# Editing an antibody Fv against a bacterial cupin type-2 domain-containing protein

The target, a cupin type-2 domain-containing protein from bacteria: MPPSFGNLFAGLGCPVEGEVFEDLLRLGRLRIERILSSEYRDGELYDQSQDEWVCLLQGTARLWIDGETVRLEAGDYRFIPAHTPHRVLETSREPHCLWLAVHLHPEGGEEPVAPSE

The starting Fv, with heavy (HC) and light (LC) chains each numbered sequentially: VH: DVQLQESGPSLVKPSQTLSLTCSVTGDSVSNGRWSWIRKFPGNRLEYMGYVDHRGNTYYNPSLKSRISITRDTSKNQYYLDLNSVTTEDTATYYCANKNLRYWGQGTLVTVSA VL: DIVLTQSPATLSVTPGNSVSLSCRASQSVDEFLHWYQQKSHESPRLLIKFADTLLSGIPSRFSGSGSGTDFTLSINSVETEDFGMYFCQQDVTFKRTFGGGTKLEIK

This is the structural model for those sequences.
């Protein structure tokens, strides 16, 4: 169980490569996570069944969303509807990007064979 | 640095399930996206699918419902199961991470009667 | 499926000379094309991502260019360690596809 209280800026590491994900809340269809990104251009493609609202809390980034590239600065947010292909193209190094992501999963949609999260 | 190593049987009979393990060191399978790729005789590469940190999967439609990719975070491993194999599934199987930057050494699996 | 066509299938070169390898996509993949090297009995090695971004630790004699449907991997002053197979790969969609490869061999 994630703690019911905390600070999004606490306990930040310095990831060498990739991203670090931390669950903040799992409540029914709602999932909230903190993401700390290294500087990278691996650009993994995402196309997901849940709606996502994502906010950049620190750093700068470039996002590719369904054919359009947008630049984000700290304080910017984007809504990414379900089934919208997207990827993170660039993230800053100083400071590393810190994200807050809110996911709303579909009710009774496609469930994995494994236990639901 | 991330290191990946495939293990499993080198010979599987037709109609059986091909089961492989990828053992990971230097990173956690609870983080990121973990892929399987195979290389057929004749140098044709095929992306098979992934499992990610949320437990979501993607499976190449050409494999339909035959493929399953799972993970065990306590063992820091992830797995490939490919059901109902035929000789056409003979290939070298690779696990990979970080958008195919890090690869295991590969394991040859032969499907033969 | 997005088909990646690599040419030539085999390229013979004397060490010290420069070469260019072609990858053509059946439809636009934007910049989401990547190049791999695979030597005998080894796993693929990522050289270039996003058409032109050289990975850390890859010799500077390698470079990439192109966008959309036409892409080129260039090797300036080929060295003996460069011989092997080269594959392009796109990931503009989840169904990632690879080219058929170009074999770079000693002349």
């Amino acid at each position: 169980m994630p703690p019911s209280f905390g600070n999004l800026f606490a306990g930040l590491g310095c990831p060498v490569e990739g991203e670090v994900f931390e669950d903040l809340l799992r409540l029914g269809r709602l999932r909230i996570e903190r993401i700390l990104s290294s500087e990278y251009r691996d650009g993994e493609l995402y196309d997901q069944s849940q709606d996502e609202w994502v906010c950049l809390l620190q750093g700068t980034a470039r996002l590719w969303i369904d054919g359009e590239t947008v630049r984000l600065e700290a304080g910017d947010y984007r809504f990414i509807p379900a089934h919208t292909p997207h990827r993170v193209l660039e993230t800053s190094r100083e400071p590393h990007c810190l994200w807050l992501a809110v996911h709303l999963h579909p009710e009774g949609g496609e469930e994995p064979v494994a236990p639901s999260e | 640095d991330v290191q990946l190593q495939e293990s499993g049987p080198s010979l599987v009979k037709p109609s059986q399930t091909l089961s492989l393990t990828c053992s990971v060191t230097g990173d956690s399978v609870s983080n990121g996206r973990w892929s399987w790729i195979r290389k057929f005789p004749g140098n044709r590469l095929e992306y098979m699918g992934y499992v990610d940190h949320r437990g979501n999967t993607y499976y190449n439609p050409s494999l339909k419902s035959r493929i399953s990719i799972t993970r065990d975070t306590s063992k820091n491993q992830y797995y490939l199961d490919l059901n109902s194999v035929t000789t056409e599934d003979t290939a070298t199987y690779y696990c990979a991470n970080k958008n195919l930057r890090y690869w295991g050494q590969g394991t040859l699996v032969t499907v033969s009667a | 499926d997005i088909v990646l066509t690599q040419s030539p299938a085999t390229l013979s070169v004397t060490p010290g000379n420069s070469v260019s390898l072609s990858c053509r996509a059946s439809q636009s993949v934007d910049e989401f094309l990547h190049w791999y090297q695979q030597k005998s009995h080894e796993s693929p090695r990522l050289l270039i991502k996003f058409a032109d971004t050289l990975l850390s630790g890859i010799p500077s004699r390698f470079s990439g260019s192109g966008s959309g449907t036409d892409f080129t991997l260039s090797i300036n002053s080929v060295e003996t360690e460069d011989f092997g197979m080269y594959f392009c790969q796109q990931d503009v969609t989840f169904k990632r596809t690879f080219g058929g490869g170009t074999k770079l061999e000693i002349k």

Every structure and every effect on binding described here comes from computation, and none has been measured.

## Candidate 1: HC Arg54 to His, HC Asn99 to Leu, HC Arg101 to Tyr

Computed binding drops sharply from the starting design. Before the edits, HC Arg54 in CDR-H2 forms a salt bridge with target Glu33. In CDR-H3, HC Arg101 pairs with target Glu17, and HC Asn99 hydrogen-bonds to target Asp42 and Glu44. The edited Fv cannot be placed reliably, but removing positive charge opposite these acids is a plausible cost.

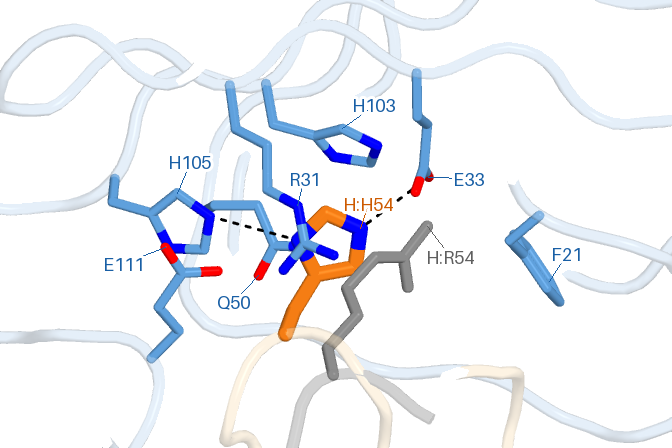
HC Arg54 to His, with the old side chain gray, the new one orange, and target residues including Glu33 and His103 blue. Each close-up shows one of several predicted models, with close polar atoms joined by dashes; a bond that most other predictions lack is treated as absent in the text.

## Candidate 2: HC Asn31 to Ser, HC Asn99 to Tyr, LC Asp30 to Glu

The modelled interaction gets much weaker. HC Tyr99 loses the asparagine's hydrogen bond to the target Asp42 backbone and bonds to target Glu19 instead. In the CDR1 loops, HC Ser31 gains a hydrogen bond to the target Glu19 backbone, and LC Glu30 gains another to target Trp64. These contacts do not explain so large a loss.

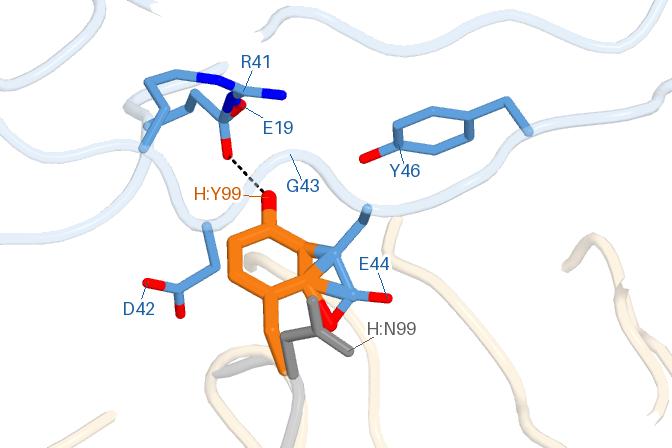
HC Asn99 to Tyr, with target Glu19, Asp42 and Glu44.

## Candidate 3: HC Lys98 to Glu, HC Arg101 to Tyr, LC Phe50 to His

This set is predicted to destabilize the complex severely, and its geometry is uncertain. Originally, LC Phe50 in CDR-L2 rests against target Arg41 and Gly43, while HC Lys98 in CDR-H3 grazes target Glu17 and Glu44. Reversing that lysine's charge while removing the HC Arg101 salt bridge probably suits this acidic patch poorly.

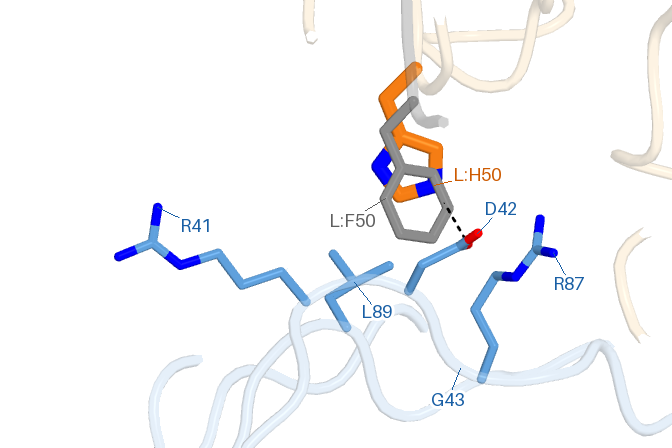
LC Phe50 to His, with target Arg41, Asp42 and Gly43.

## Candidate 4: HC Arg54 to Asn, HC Arg101 to Tyr, LC Phe94 to Thr

These edits are expected to hurt. The salt bridges to target Glu33 and Glu17 disappear, and LC Thr94 in CDR-L3 keeps target Leu45 and Asp47 but no longer reaches Tyr46. The Fv shifts, also separating HC Tyr102 from target Glu17 and LC Arg96 from target Glu44. Lost charge pairing is a likely contributor.

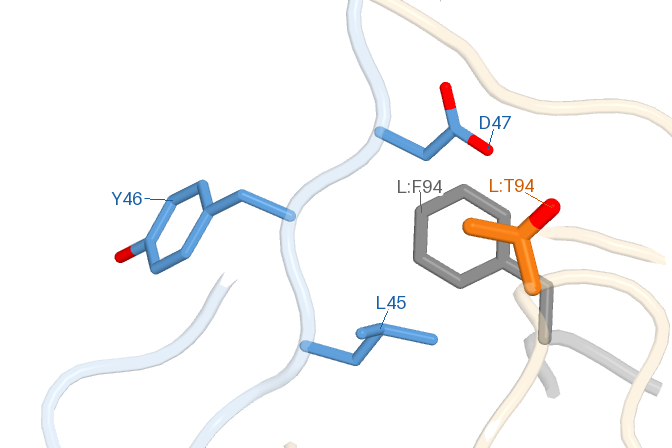
LC Phe94 to Thr, with target Leu45, Tyr46 and Asp47.

## Candidate 5: LC Phe50 to Arg, LC Thr53 to Gln, LC Val92 to Met

Computed binding goes up, and this candidate replaces the start as the current lead. In CDR-L2, LC Arg50 lies against target Leu89 rather than Arg41 and Gly43, while LC Gln53 makes no lasting contact. In CDR-L3, LC Met92 reaches target Trp64, whereas valine only brushes target Leu45 and Arg87. Longer side chains may cover these hydrophobic residues better, though no edit is tested alone.

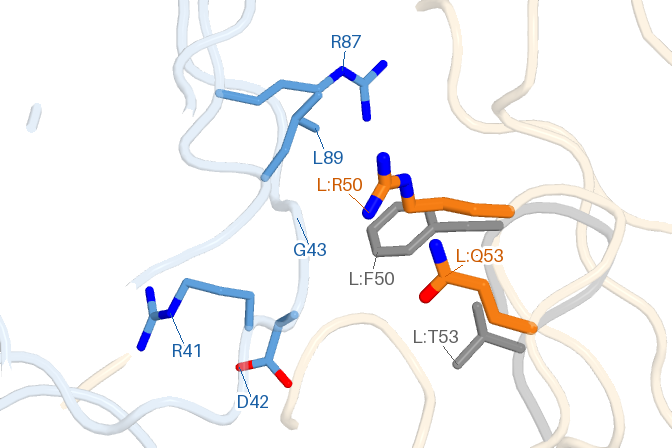
LC Phe50 to Arg and LC Thr53 to Gln, with target Arg41, Gly43 and Leu89.

## Candidate 6: HC His53 to Ser, HC Asn56 to Asp, LC Arg50 to Ser

Relative to the current lead, the modelled interaction weakens. HC Ser53 in CDR-H2 gives up the histidine's contact with target Phe21, and LC Ser50 loses target Leu89. HC position 56 has no steady partner before or after. The small serines probably leave hydrophobic surface less well covered.

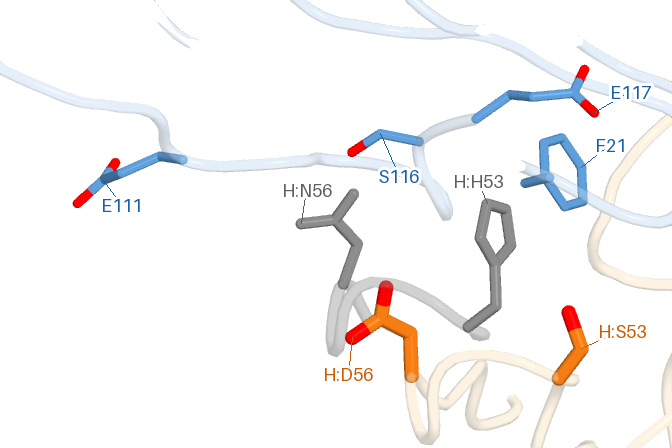
HC His53 to Ser and HC Asn56 to Asp, with target Phe21, Glu111 and Glu117.

## Candidate 7: HC Tyr50 to Trp, HC Lys98 to His, LC Arg50 to Leu

The prediction is a less stable complex. HC His98 trades contact with target Asp42 for a hydrogen bond to Glu44, while neighbouring HC Asn99 loses its hydrogen bonds to those residues. LC Leu50 meets target Asp42 instead of Leu89, and HC Trp50 in CDR-H2, like the tyrosine, engages nothing consistently. Disturbing HC Asn99 may outweigh the gains.

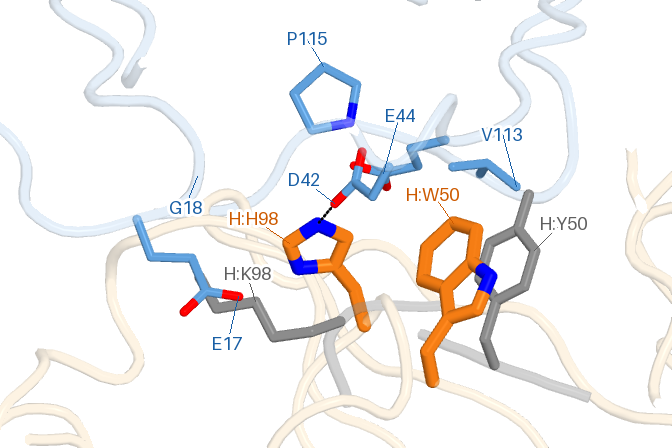
HC Lys98 to His and HC Tyr50 to Trp, with target Glu17, Asp42 and Glu44.

## Candidate 8: HC Arg33 to Tyr, HC Lys98 to Arg, LC Phe94 to Ile

Computed binding goes down. HC Tyr33 in CDR-H1 still lies against target Glu44 and Tyr46, but lacks arginine's salt bridge to Glu44 and hydrogen bond to the Leu45 backbone. LC Ile94 retains only target Asp47, and HC Arg98 turns from target Asp42 to Glu17. The Fv shifts, and a new salt bridge from LC Lys49 to target Asp42 apparently fails to compensate.

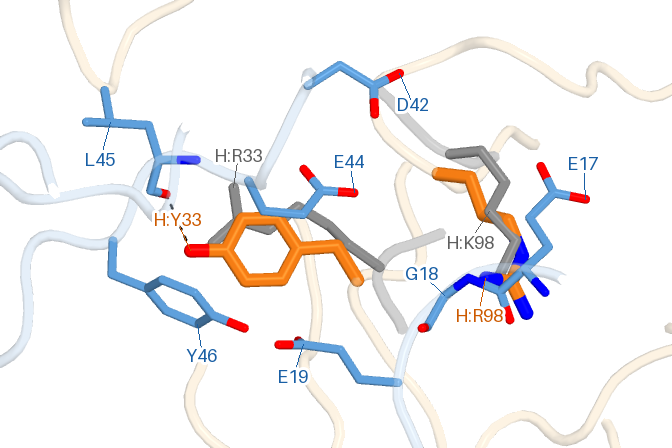
HC Arg33 to Tyr and HC Lys98 to Arg, with target Glu17, Glu44 and Tyr46.

## Candidate 9: HC Asp52 to Leu, HC Asn56 to Arg, LC Thr93 to Ser

Together these are expected to hurt binding. In CDR-H2, HC Leu52 and HC Arg56 only skim target Glu117, and LC Ser93 in CDR-L3 remains at the fringe of target Leu45. Elsewhere, HC Arg54 gains a salt bridge to target Asp23, while LC Arg50 approaches the like-charged target Arg62. The mixed changes offer no clear cause.

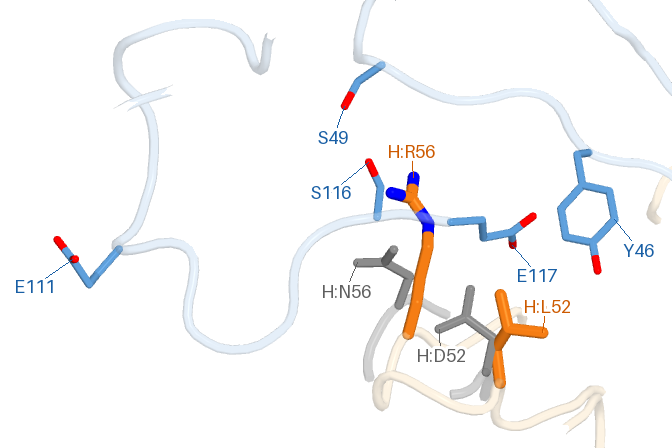
HC Asn56 to Arg and HC Asp52 to Leu, with target Tyr46 and Glu117.

## Candidate 10: HC Arg54 to Lys, HC Arg101 to Asn, LC Thr93 to Pro

A large fall in computed binding follows, with no dependable model of the complex. HC Asn101 cannot form the salt bridge to target Glu17. HC Lys54 keeps the charge that pairs with target Glu33 but lacks arginine's broad hydrogen-bonding group, and proline may constrain CDR-L3. Any of these could contribute.

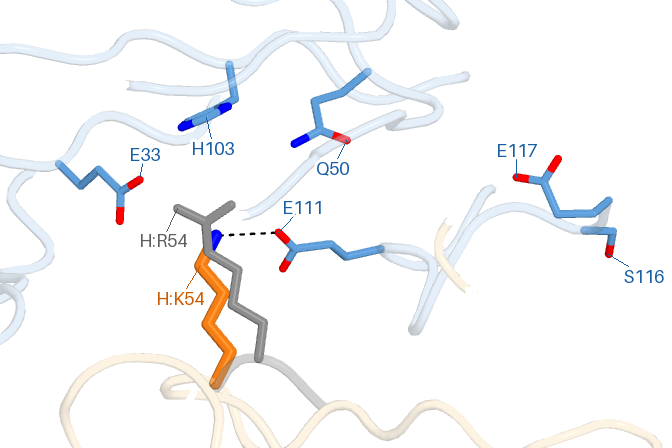
HC Arg54 to Lys, with target Glu33, Gln50 and His103.

## Candidate 11: HC His53 to Ser, LC Phe32 to Trp, LC Phe94 to His

The modelled interaction becomes far weaker. LC Phe32 in CDR-L1 sits against target Trp64, Arg87 and Leu89, and its replacement exchanges Trp64 for Gly43. LC His94 loses target Tyr46, although HC Ser53 keeps target Phe21 this time. The Fv moves, pulling LC Arg50 off target Leu89 and LC Met92 off target Trp64, perhaps to accommodate the larger ring.

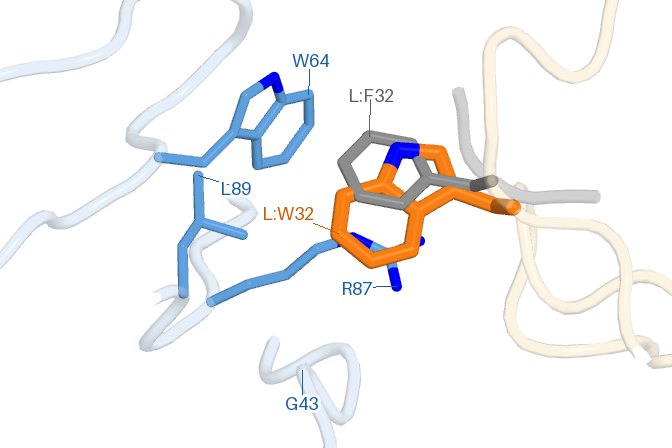
LC Phe32 to Trp, with target Gly43, Trp64, Arg87 and Leu89.

## Candidate 12: HC Asp52 to Ser, HC Asn99 to Glu, LC Thr93 to Ile

These changes are predicted to destabilize the complex. HC Glu99 loses the hydrogen bond to the target Asp42 backbone and puts a negative charge beside that acid, which suggests repulsion. HC Ser52 and HC Arg33 pick up target Glu117, while LC Ile93 stays only marginally in touch with target Leu45.

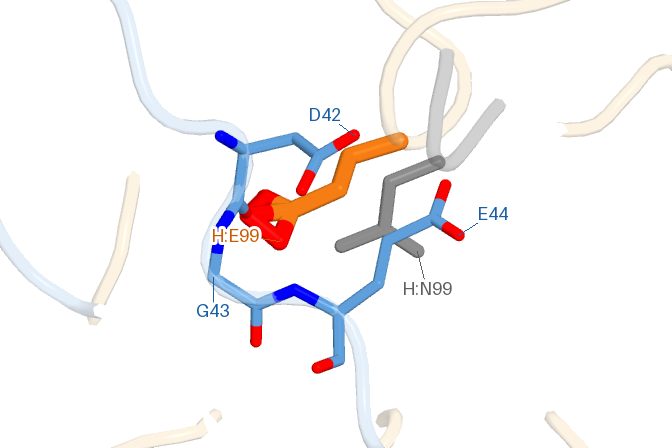
HC Asn99 to Glu, with target Asp42, Gly43 and Glu44.

## Candidate 13: HC Arg101 to Trp, HC Tyr102 to Phe, LC Phe32 to Val

Computed binding falls steeply, and the new contacts cannot be assigned with confidence. The CDR-H3 edits remove the charge and the hydroxyl that hold target Glu17. LC Val32 also offers less surface than phenylalanine to target Trp64, Arg87 and Leu89, so both chains may lose their footing.

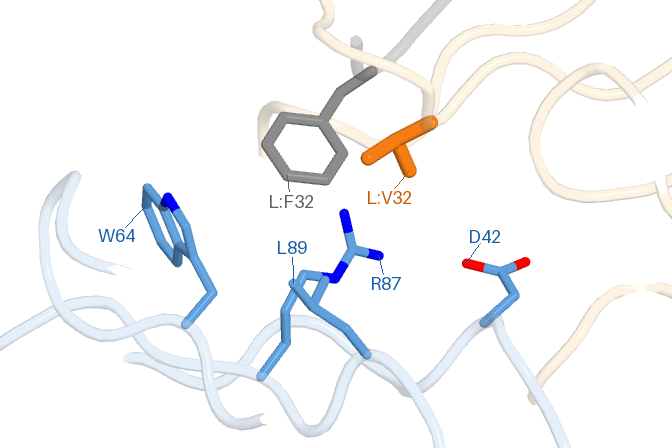
LC Phe32 to Val, with target Trp64, Arg87 and Leu89.

## Candidate 14: HC Asp52 to Thr, LC Phe32 to Lys, LC Asp91 to Asn

This combination is expected to hurt greatly. LC Lys32 loses target Trp64 and Leu89 and brings positive charge beside target Arg87, just as LC Asn91 in CDR-L3 gives up the salt bridge to that arginine. Lost packing and repulsion plausibly add up as the Fv shifts. HC Thr52 merely grazes target Tyr46.

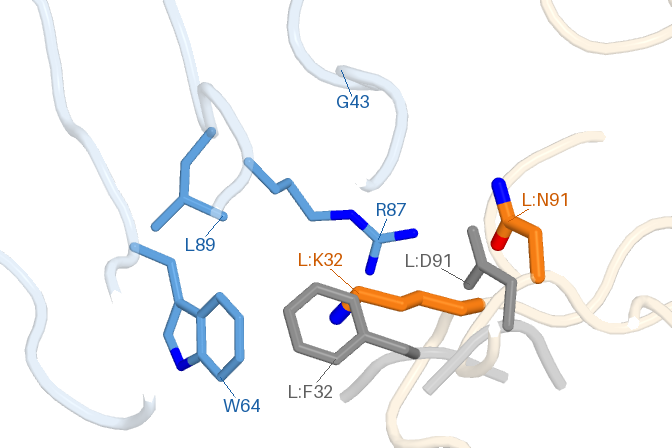
LC Phe32 to Lys and LC Asp91 to Asn, with target Trp64, Arg87 and Leu89.

## Candidate 15: HC Tyr58 to Trp, LC Asp91 to Tyr, LC Phe94 to Met

The modelled interaction gets much stronger, making this the current lead. LC Tyr91 gives up the salt bridge to target Arg87 but keeps its backbone hydrogen bond there. It also lies against target Asp42 and Glu44 and bonds to the Asp42 backbone, so a neutral, polar ring may suit this acidic loop.

LC Met94 holds target Leu45 and Asp47 without Tyr46, and HC position 58 in CDR-H2 still has no steady partner. As the Fv resettles, HC Asn31 bonds to the target backbone at Glu19 and Phe21, and HC His53 to target Glu33. HC Asn99 loses its earlier hydrogen bonds, and LC Phe32 leaves target Trp64. The gain belongs to the edits as a group.

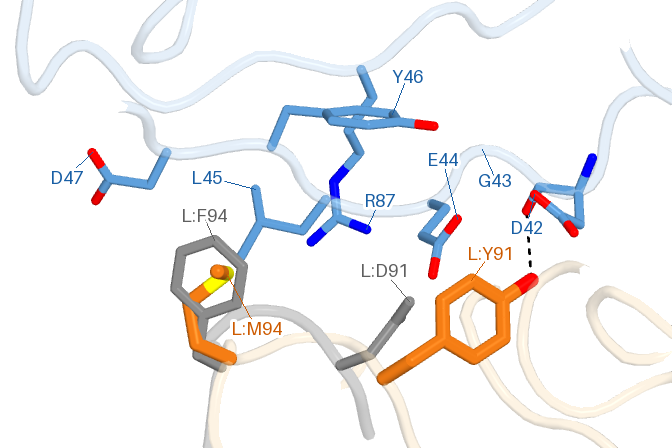
LC Asp91 to Tyr and LC Phe94 to Met, with target Asp42, Glu44, Leu45, Asp47 and Arg87.

## Candidate 16: LC Tyr91 to Asp, LC Met92 to Ile, LC Met94 to Ala

Strong destabilization is predicted. LC Asp91 recovers the salt bridge to target Arg87 but loses target Asp42 and Glu44. LC Ile92 swaps a backbone hydrogen bond to target Arg87 for contact with Trp64, and LC Ala94 scarcely reaches target Leu45. The Fv shifts and HC Asn31 loses its hydrogen bonds. The larger CDR-L3 side chains seem to be worth more than the restored charge pair.

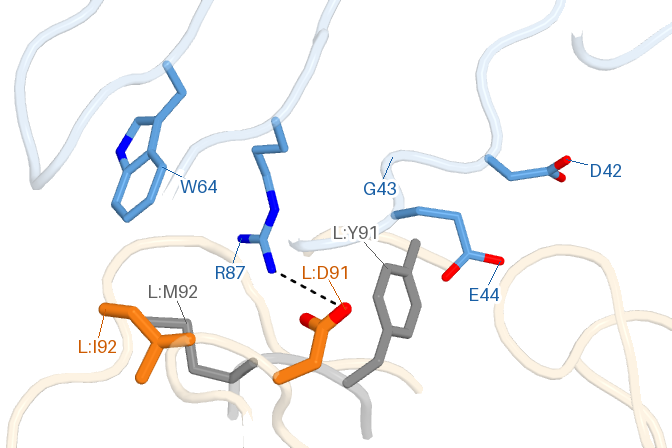
LC Tyr91 to Asp and LC Met92 to Ile, with target Asp42, Glu44, Trp64 and Arg87.

## The final design and what the target favors

Candidate 15 is the best overall, with predicted binding far above the start. It carries HC Tyr58 to Trp and, on the LC, Phe50 to Arg, Thr53 to Gln, Asp91 to Tyr, Val92 to Met and Phe94 to Met.

Final sequence: VH: DVQLQESGPSLVKPSQTLSLTCSVTGDSVSNGRWSWIRKFPGNRLEYMGYVDHRGNTWYNPSLKSRISITRDTSKNQYYLDLNSVTTEDTATYYCANKNLRYWGQGTLVTVSA VL: DIVLTQSPATLSVTPGNSVSLSCRASQSVDEFLHWYQQKSHESPRLLIKRADQLLSGIPSRFSGSGSGTDFTLSINSVETEDFGMYFCQQYMTMKRTFGGGTKLEIK

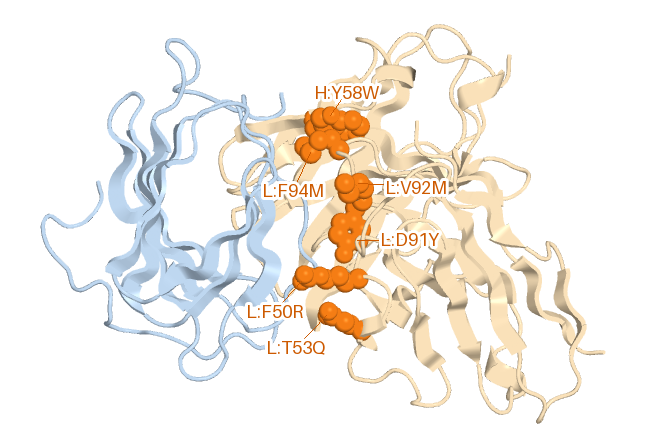
The final complex, with the target pale blue, the binder pale orange, and side chains that differ from the start as orange spheres.

The predictions favor positive charge opposite the target's glutamates: HC Arg101 at Glu17, supported by HC Tyr102; HC Arg54 at Glu33; and HC Arg33 and LC Arg96 at Glu44. Around target Asp42, they favor neutral hydrogen-bonding side chains, namely HC Asn99 and LC Tyr91. HC Asn31 and HC His53 add polar and ring contacts around target Phe21.

On the light chain, the favored side chains are large enough to cover nonpolar surface: LC Phe32 and LC Arg50 at target Leu89, and LC Met94 at target Leu45. LC Met92 accompanies them, bonding through its backbone to target Arg87.

The predictions argue against replacing the interface arginines, putting acids at HC positions 98 or 99, placing positive charge beside target Arg87, or using small side chains at LC positions 32, 50 and 94. Because every candidate combines edits, each of these preferences remains an inference.